Scientist: The target is a thioredoxin family protein from Anaerofustis.

Target sequence: MKEDLNIIILTTNWCPHCRKMERVLDNLGVKYKNYDIYKNSEITNKYPLLKLPTTYFLKGEEVVFLIKGTKEEKEVKSLIDKYFV

Starting nanobody, numbered sequentially along the chain: QVQLVESGGGLVQAGDSLRLSCAASGRTSSNYAMGWFRQALGKEREFVAVIISRYDFTYYTDSVKGRFTISRDNAKNTVYLQMNSLKPEDTAVYYCARWRDDDNLDLQGTDAIDYWGQGTQVTVSS

The predicted pose of the binder on its target:
């Protein structure tokens, strides 16, 4: 199950909500890839940006859910546990 | 409150096309995620496609990508699912859905949906 979870967070520099969401993911101990949308503009063709940040939670290459902006650690953990544990 | 009414289902042969419509009544806007789930006999209801007009966002489950196209006519309050190159495995009851207005877009969970249509049967014979 752990091998099925891929997390992608779309961010920019000087984005307090991006830093907050990264802290949430760090505290949960999950691995994720951070894509700065200005350094990796092509990423938004495959994973569109809805708000800053946008975080995609994938099973393999298929999106299971995404989060627009920030969400509290407990809520993010609940969503992960629902689909990936 | 909102009501969703599907139409356009039917019996077709593999390779055919169908277009499903979902007319929404009541208060809605381009901010709400709307889309389609389907349920084959003996299986759980599964995500098919979603559209959020405000963000120009669409997403499809892998098995229909490239064959199905979701669109929305905001003036008519109607969501469409154009289904091309239909396969027997596409056979299911198709449900129109509106996602709860939430910061997360949960594509797998049916508890994330606040309004369902009554469903329309699509049957694809081989």
């Amino acid at each position: 199950m752990k091998e099925d979870l891929n997390i992608i967070i779309l961010t920019t520099n000087w984005c307090p909500h991006c830093r907050k969401m990264e802290r949430v993911l760090d505290n949960l101990g999950v691995k994720y890839k951070n894509y700065d949308i200005y350094k990796n503009s092509e990423i938004t063709n495959k994973y569109p940006l809805l708000k800053l940040p946008t975080t995609y939670f994938l099973k393999g290459e298929e999106v299971v859910f995404l989060i627009k902006g920030t969400k509290e650690e407990k809520e993010v953990k609940s969503l992960i546990d629902k689909y990936f544990v | 409150q909102v009501q969703l009414v599907e139409s356009g289902g039917g019996l077709v042969q593999a390779g055919d096309s169908l277009r499903l419509s979902c007319a929404a009544s009541g208060r809605t806007s381009s901010n709400y995620a709307m889309g389609w789930f389907r349920q084959a006999l003996g299986k759980e209801r599964e995500f098919v496609a979603v559209i959020i007009s405000r963000y120009d966002f669409t997403y499809y489950t892998d098995s229909v990508k490239g064959r199905f196209t979701i669109s929305r006519d905001n003036a008519k309050n109607t969501v469409y699912l154009q289904m091309n190159s239909l396969k027997p495995e596409d056979t299911a009851v198709y449900y129109c859905a509106r996602w709860r207005d939430d910061d997360n877009l949960d594509l797998q969970g049916t508890d994330a949906i606040d309004y369902w249509g009554q469903g329309t049967q699509v049957t694809v014979s081989s």

Colleague: All structures and binding outcomes here are computed predictions, with nothing measured in an assay.

Scientist: What is the predicted verdict on G109->K, in the binder's CDR3?

Colleague: Detrimental. The glycine backbone hydrogen-bonds to target Y83. Lysine loses that bond and lies against target K82 and Y83, while binder N104 leaves target I67. Binder Q108 gains a hydrogen bond to target E62, but the loop probably fits better with no side chain at 109.

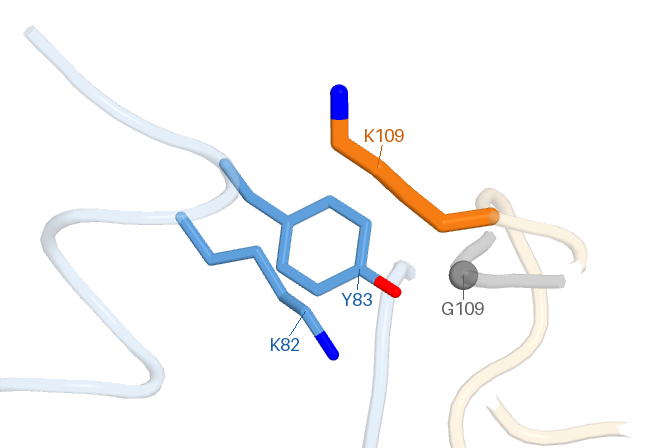
G109->K beside target K82 and Y83, with the old residue gray, the new one orange and target residues blue, as in all close-ups. Here and below, any dashes link polar atoms that lie close in one sampled model; some don't hold up in repeat predictions, and the text doesn't count them.

Scientist: If you tried L105->Y in CDR3, what would you anticipate for binding?

Colleague: A large predicted decline. Leucine rests against target L66, and their backbones hydrogen-bond as neighboring strands do. With tyrosine, the binder cannot be placed reliably. The ring may be too bulky, though there are no dependable contacts to confirm that.

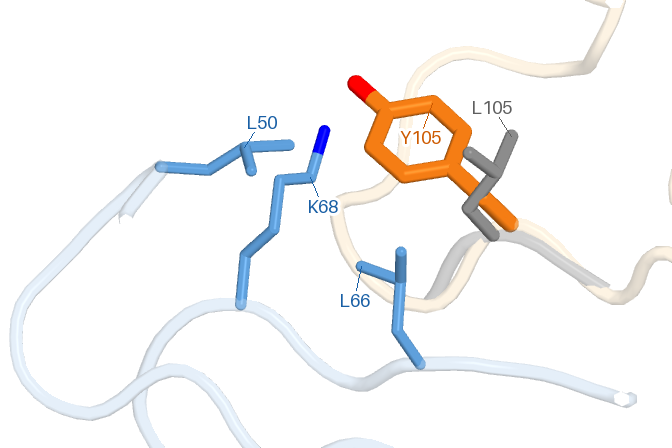
L105->Y laid onto the earlier design's pose, with target L50, L66 and K68.

Scientist: Is the D103->T variant, also in CDR3, predicted to bind more tightly than the working design?

Colleague: No, far less tightly. Threonine keeps the backbone pairing with target K68 and even adds a hydrogen bond to target K71, so the contacts don't explain the drop. Losing a negative charge near these lysines is a plausible cause.

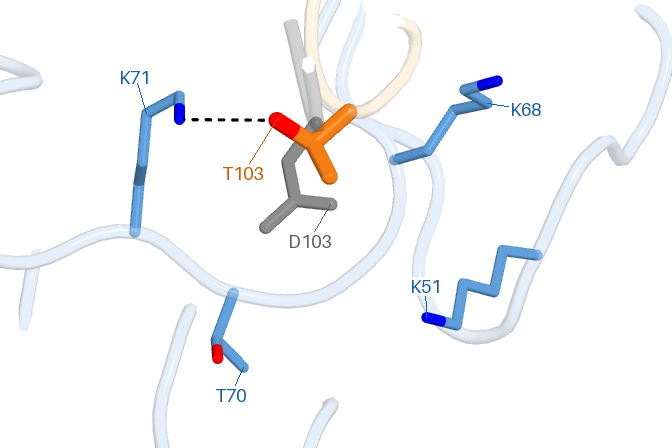
D103->T with target K51, K68, T70 and K71.

Scientist: And the verdict on Y55->V, in CDR2?

Colleague: Detrimental, by prediction. Both side chains touch target L50, but with valine, binder F57 loses L50 and binder N104 loses target I67. The larger tyrosine may help seat its neighbors.

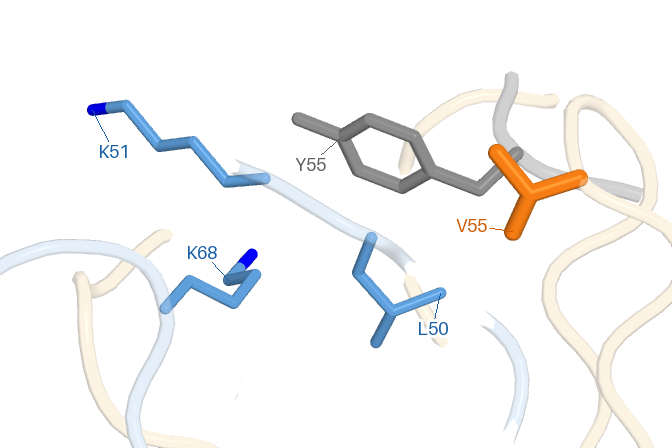
Y55->V with target L50, K51 and K68.

Scientist: What would you expect from D103->Y?

Colleague: A decline in modelled binding. The binder docks differently, with tyrosine against target P16 and the backbone pairing to target K68 gone. Like threonine, it removes an acid from beside the lysines, which may be why the original pose is less attractive.

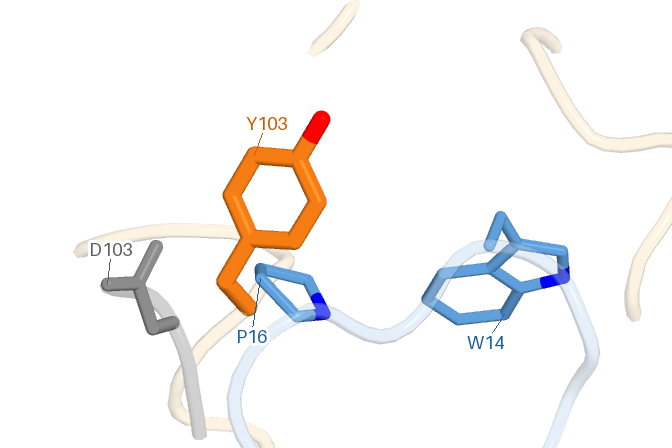
D103->Y with target W14 and P16, the old binder laid onto the new pose.

Scientist: Does D111->R, in CDR3, tighten predicted binding?

Colleague: No, it weakens it greatly. Aspartate forms a salt bridge with target K82, and the arginine variant has no trustworthy pose. Turning an attraction into a likely repulsion could account for that.

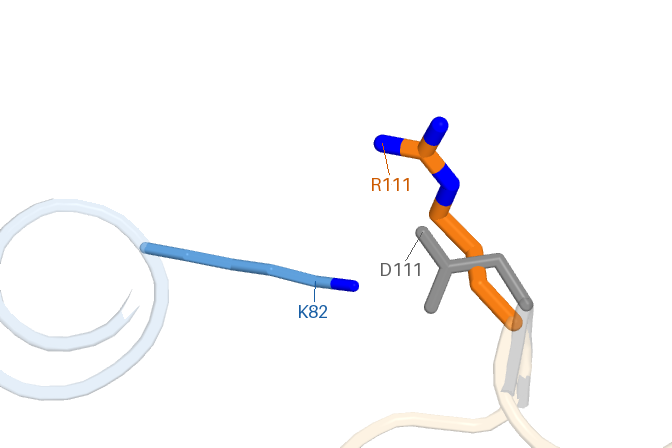
D111->R with target K82.

Scientist: What's the call on D102->T, in CDR3?

Colleague: It is predicted to be detrimental. Aspartate makes a salt bridge with target K71, and its backbone hydrogen-bonds to target K68. Threonine does neither and only grazes target W14, while binder N104 comes away from target I67 and L79. The acid seems to help hold this stretch of loop down.

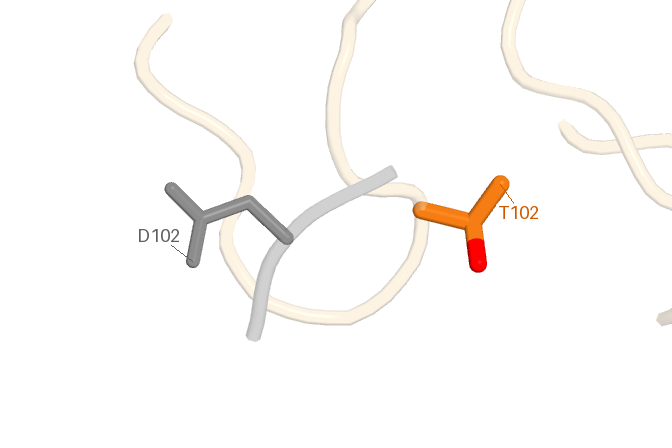
D102->T, the old binder laid onto the new pose, with no target residue near enough to draw.

Scientist: Suppose you tried Q108->R in CDR3. What would you anticipate?

Colleague: An improvement in predicted binding, and this becomes the working design. Arginine keeps glutamine's contacts with target V64 and Y83 and adds a salt bridge to target E62, despite approaching the positive target K59. Binder Y55 also gains contact with target K68. The bridge may contribute, though this comparison cannot show that it is needed.

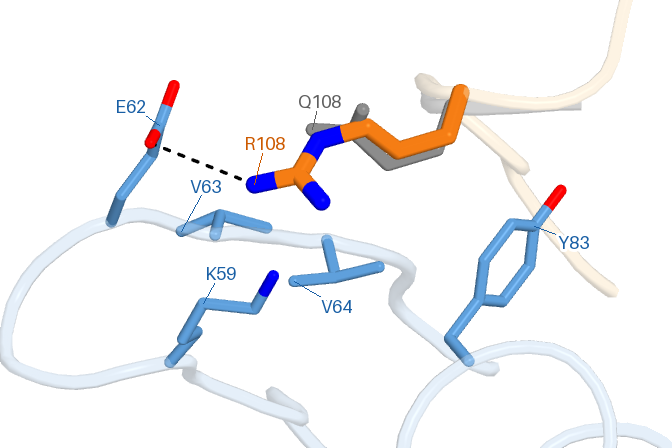
Q108->R with target K59, E62, V63, V64 and Y83.

Scientist: Is Y55->P expected to bind more tightly than that design?

Colleague: No, less tightly. Tyrosine now spans target L50 and K68, whereas proline reaches only L50. Together with valine, this suggests that a small side chain covers too little of the surface here.

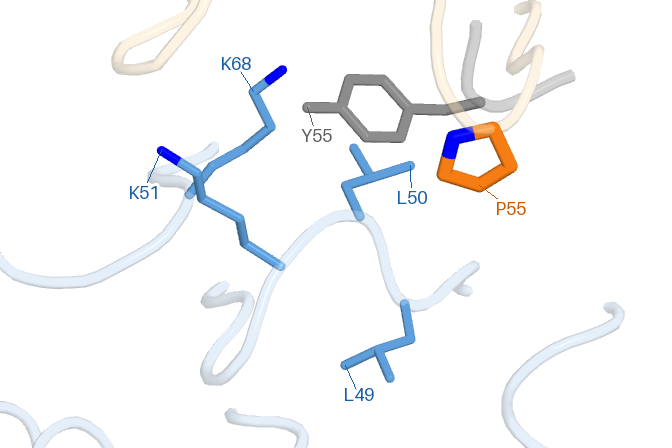
Y55->P with target L49, L50, K51 and K68.

Scientist: Verdict on G109->S?

Colleague: Strongly detrimental in the prediction. Serine keeps the backbone hydrogen bond to target Y83 and adds a hydrogen bond to target K82, but binder D111 loses its salt bridge to that lysine. Serine may be competing for it. Since lysine at 109 also does poorly, glycine's small size or backbone freedom probably matters too.

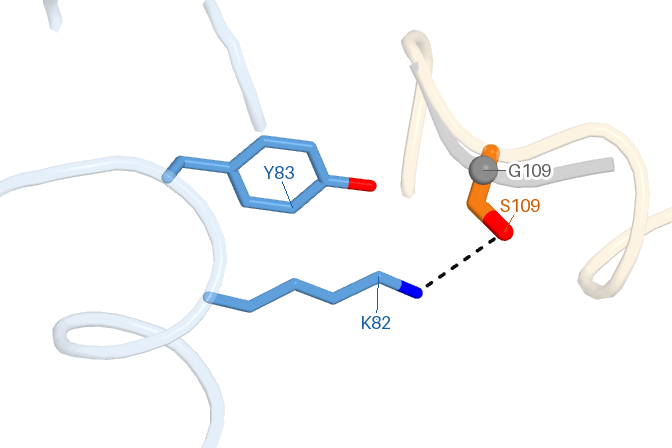
G109->S with target K82 and Y83.

Scientist: What outcome would you anticipate for R108->E?

Colleague: A steep decline in computed binding. The binder shifts to another pose, where glutamate leaves target E62, V64 and Y83, lies against target L50 and K68, and forms a salt bridge with K68. In the original pose it would face E62, so repulsion is a likely cause.

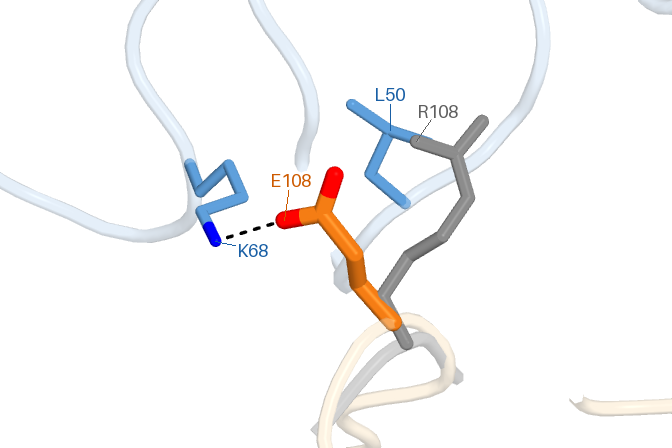
R108->E with target L50 and K68, the old binder laid onto the new pose.

Scientist: Does the N104->L variant, in CDR3, bind more tightly than the working design?

Colleague: Yes, it is predicted to bind much more tightly, and it is carried forward along with R108. Asparagine sits against target I67, K71 and L79, while leucine settles against target F65 and L79, a hydrophobic patch that presumably suits it better than a polar amide. Nearby, binder D101 gains a salt bridge to target K71 and binder D102 gains one to target K68, although binder D106 loses its bridge to target K82.

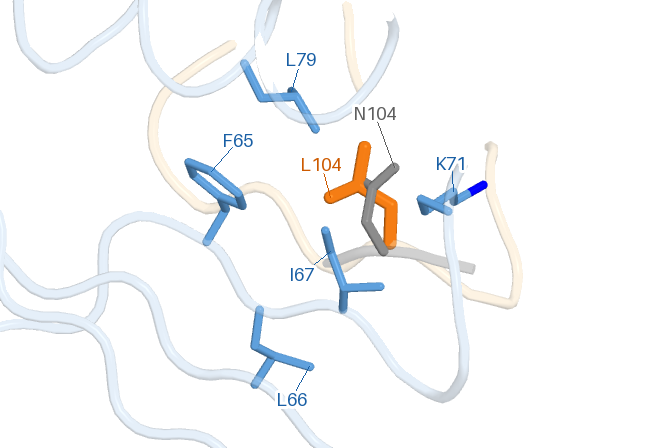
N104->L with target F65, L66, I67, K71 and L79.

Scientist: What is the predicted verdict on R108->P?

Colleague: Neutral, so arginine stays. Proline gives up the salt bridge to target E62, but also escapes the like charge of target K59 and still touches target V64 and Y83. Binder D106 regains its bridge to target K82, and binder L107 gains contact with V64. These changes may cancel out, and a positive charge at 108 appears dispensable in this design.

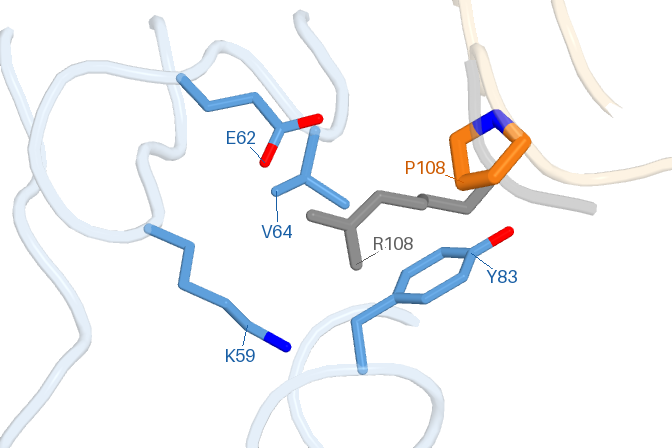
R108->P with target K59, E62, V64 and Y83.

Scientist: If you tried L105->I, what would you expect?

Colleague: A decline in predicted binding. Isoleucine keeps both the backbone pairing and the side-chain contact with target L66. Elsewhere, binder L107 gains contact with target V64, and binder D102 loses its salt bridge to target K68. Branching nearer the backbone may nudge the loop. Given the tyrosine result, shape seems to matter at 105.

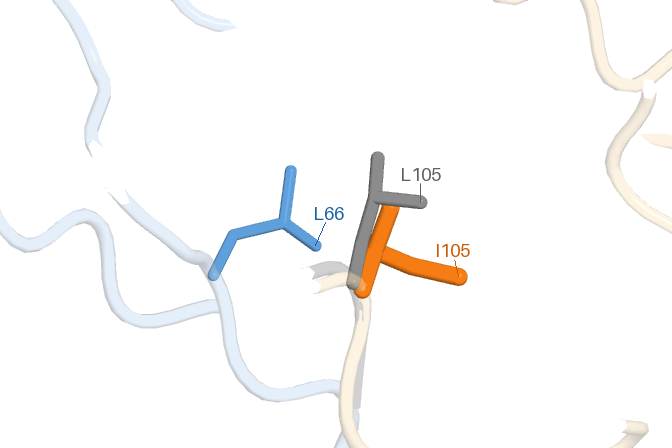
L105->I with target L66.

Scientist: Does Y59->F, in CDR2, give tighter modelled binding?

Colleague: No, weaker. Tyrosine touches target V63 and hydrogen-bonds to its backbone. Phenylalanine lacks the hydroxyl and loses that bond. It contacts target P48, Y56 and V63, and binder D106 recovers its bridge to target K82, but these apparently don't make up the loss.

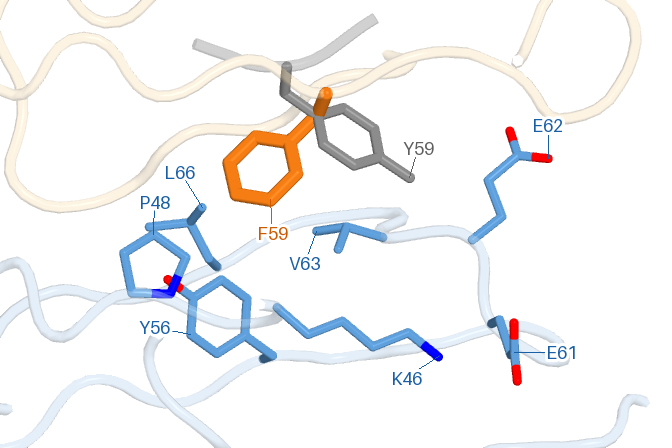
Y59->F with target K46, P48, Y56, E61, E62, V63 and L66.

Scientist: What about the verdict on R108->E, now with L104 in the binder?

Colleague: Strongly detrimental to predicted binding. Again the pose changes, and glutamate trades arginine's partners for contact with target L50 and a salt bridge to target K68. Since neutral proline is tolerated, the trouble is probably the added negative charge near target E62, more than the loss of arginine.

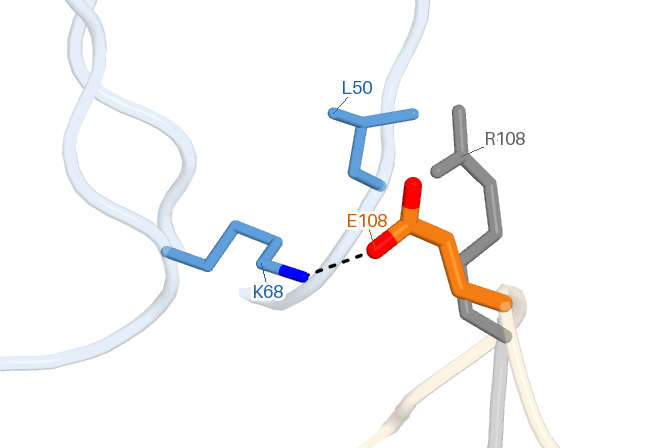
R108->E in the L104 design, with target L50 and K68, the old binder laid onto the new pose.

Scientist: What would you anticipate from D106->L, in CDR3?

Colleague: Essentially no predicted change, and aspartate is kept. Leucine loses the hydrogen bond to target Y83 but lies against both that ring and target F65. Binder D111 replaces binder G109 in hydrogen-bonding to Y83. Binder D103 switches its salt bridge from target K51 to target K71, which binder D101 releases. The new hydrophobic contact may offset the polar losses.

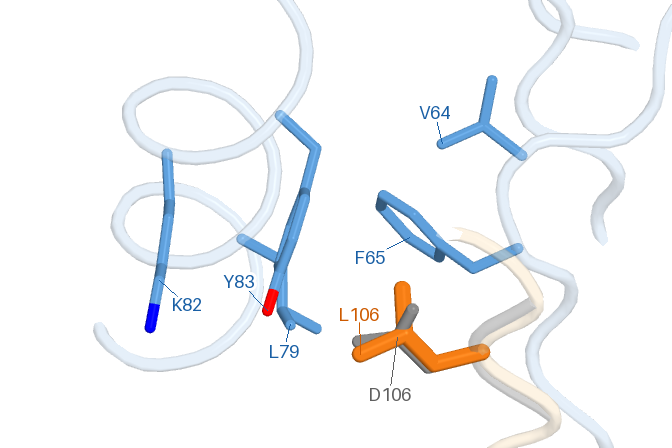
D106->L with target V64, F65, L79, K82 and Y83.

Scientist: Is D103->E predicted to bind more tightly than the working design?

Colleague: No, about as tightly, so it is not adopted. Glutamate preserves the backbone pairing with target K68 and moves the salt bridge from target K51 to K71, touching target I67 and nearing the acidic target E75. Binder D101 and D102 lose their bridges to K71 and K68. Set beside threonine and tyrosine in the starting design, this suggests that negative charge matters more than which lysine it meets.

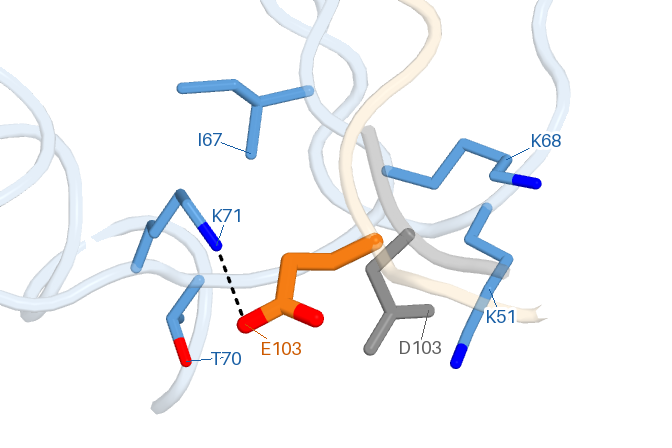
D103->E with target K51, I67, K68, T70 and K71.

Scientist: Which design comes out best overall?

Colleague: The one carrying N104->L/Q108->R. It is predicted to bind far better than the starting nanobody, with a confidently modelled interface.

Its sequence is: QVQLVESGGGLVQAGDSLRLSCAASGRTSSNYAMGWFRQALGKEREFVAVIISRYDFTYYTDSVKGRFTISRDNAKNTVYLQMNSLKPEDTAVYYCARWRDDDLLDLRGTDAIDYWGQGTQVTVSS

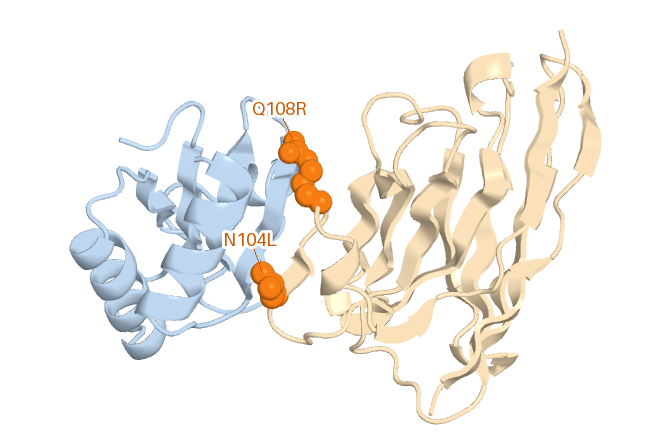
The whole final complex, with the target pale blue, the binder pale orange and the side chains that differ from the start as orange spheres.

Scientist: So what does this target want from a binder?

Colleague: The predictions favor a CDR3 that runs along the target's strand, with the backbones of binder 103, 105 and 107 pairing with target K68, L66 and V64. Leucine is favored at binder 104, against target F65 and L79, and at 105, against target L66. Around that core they favor acids facing the target's lysines: aspartate at 102, aspartate or glutamate at 103, and aspartate at 111 opposite target K82.

Binder 108 takes arginine or proline against target V64 and Y83, and 106 takes aspartate or leucine, while 109 does best as glycine. In CDR2, tyrosine is favored at 55 for its reach over target L50, and at 59 for its hydrogen bond to the backbone of target V63.

The predictions argue against an acid at binder 108, a positive charge at 111, neutral replacements at 102 or 103, a side chain at 109, and a bulkier or differently branched residue at 105. They also argue against shrinking 55 or removing the hydroxyl at 59.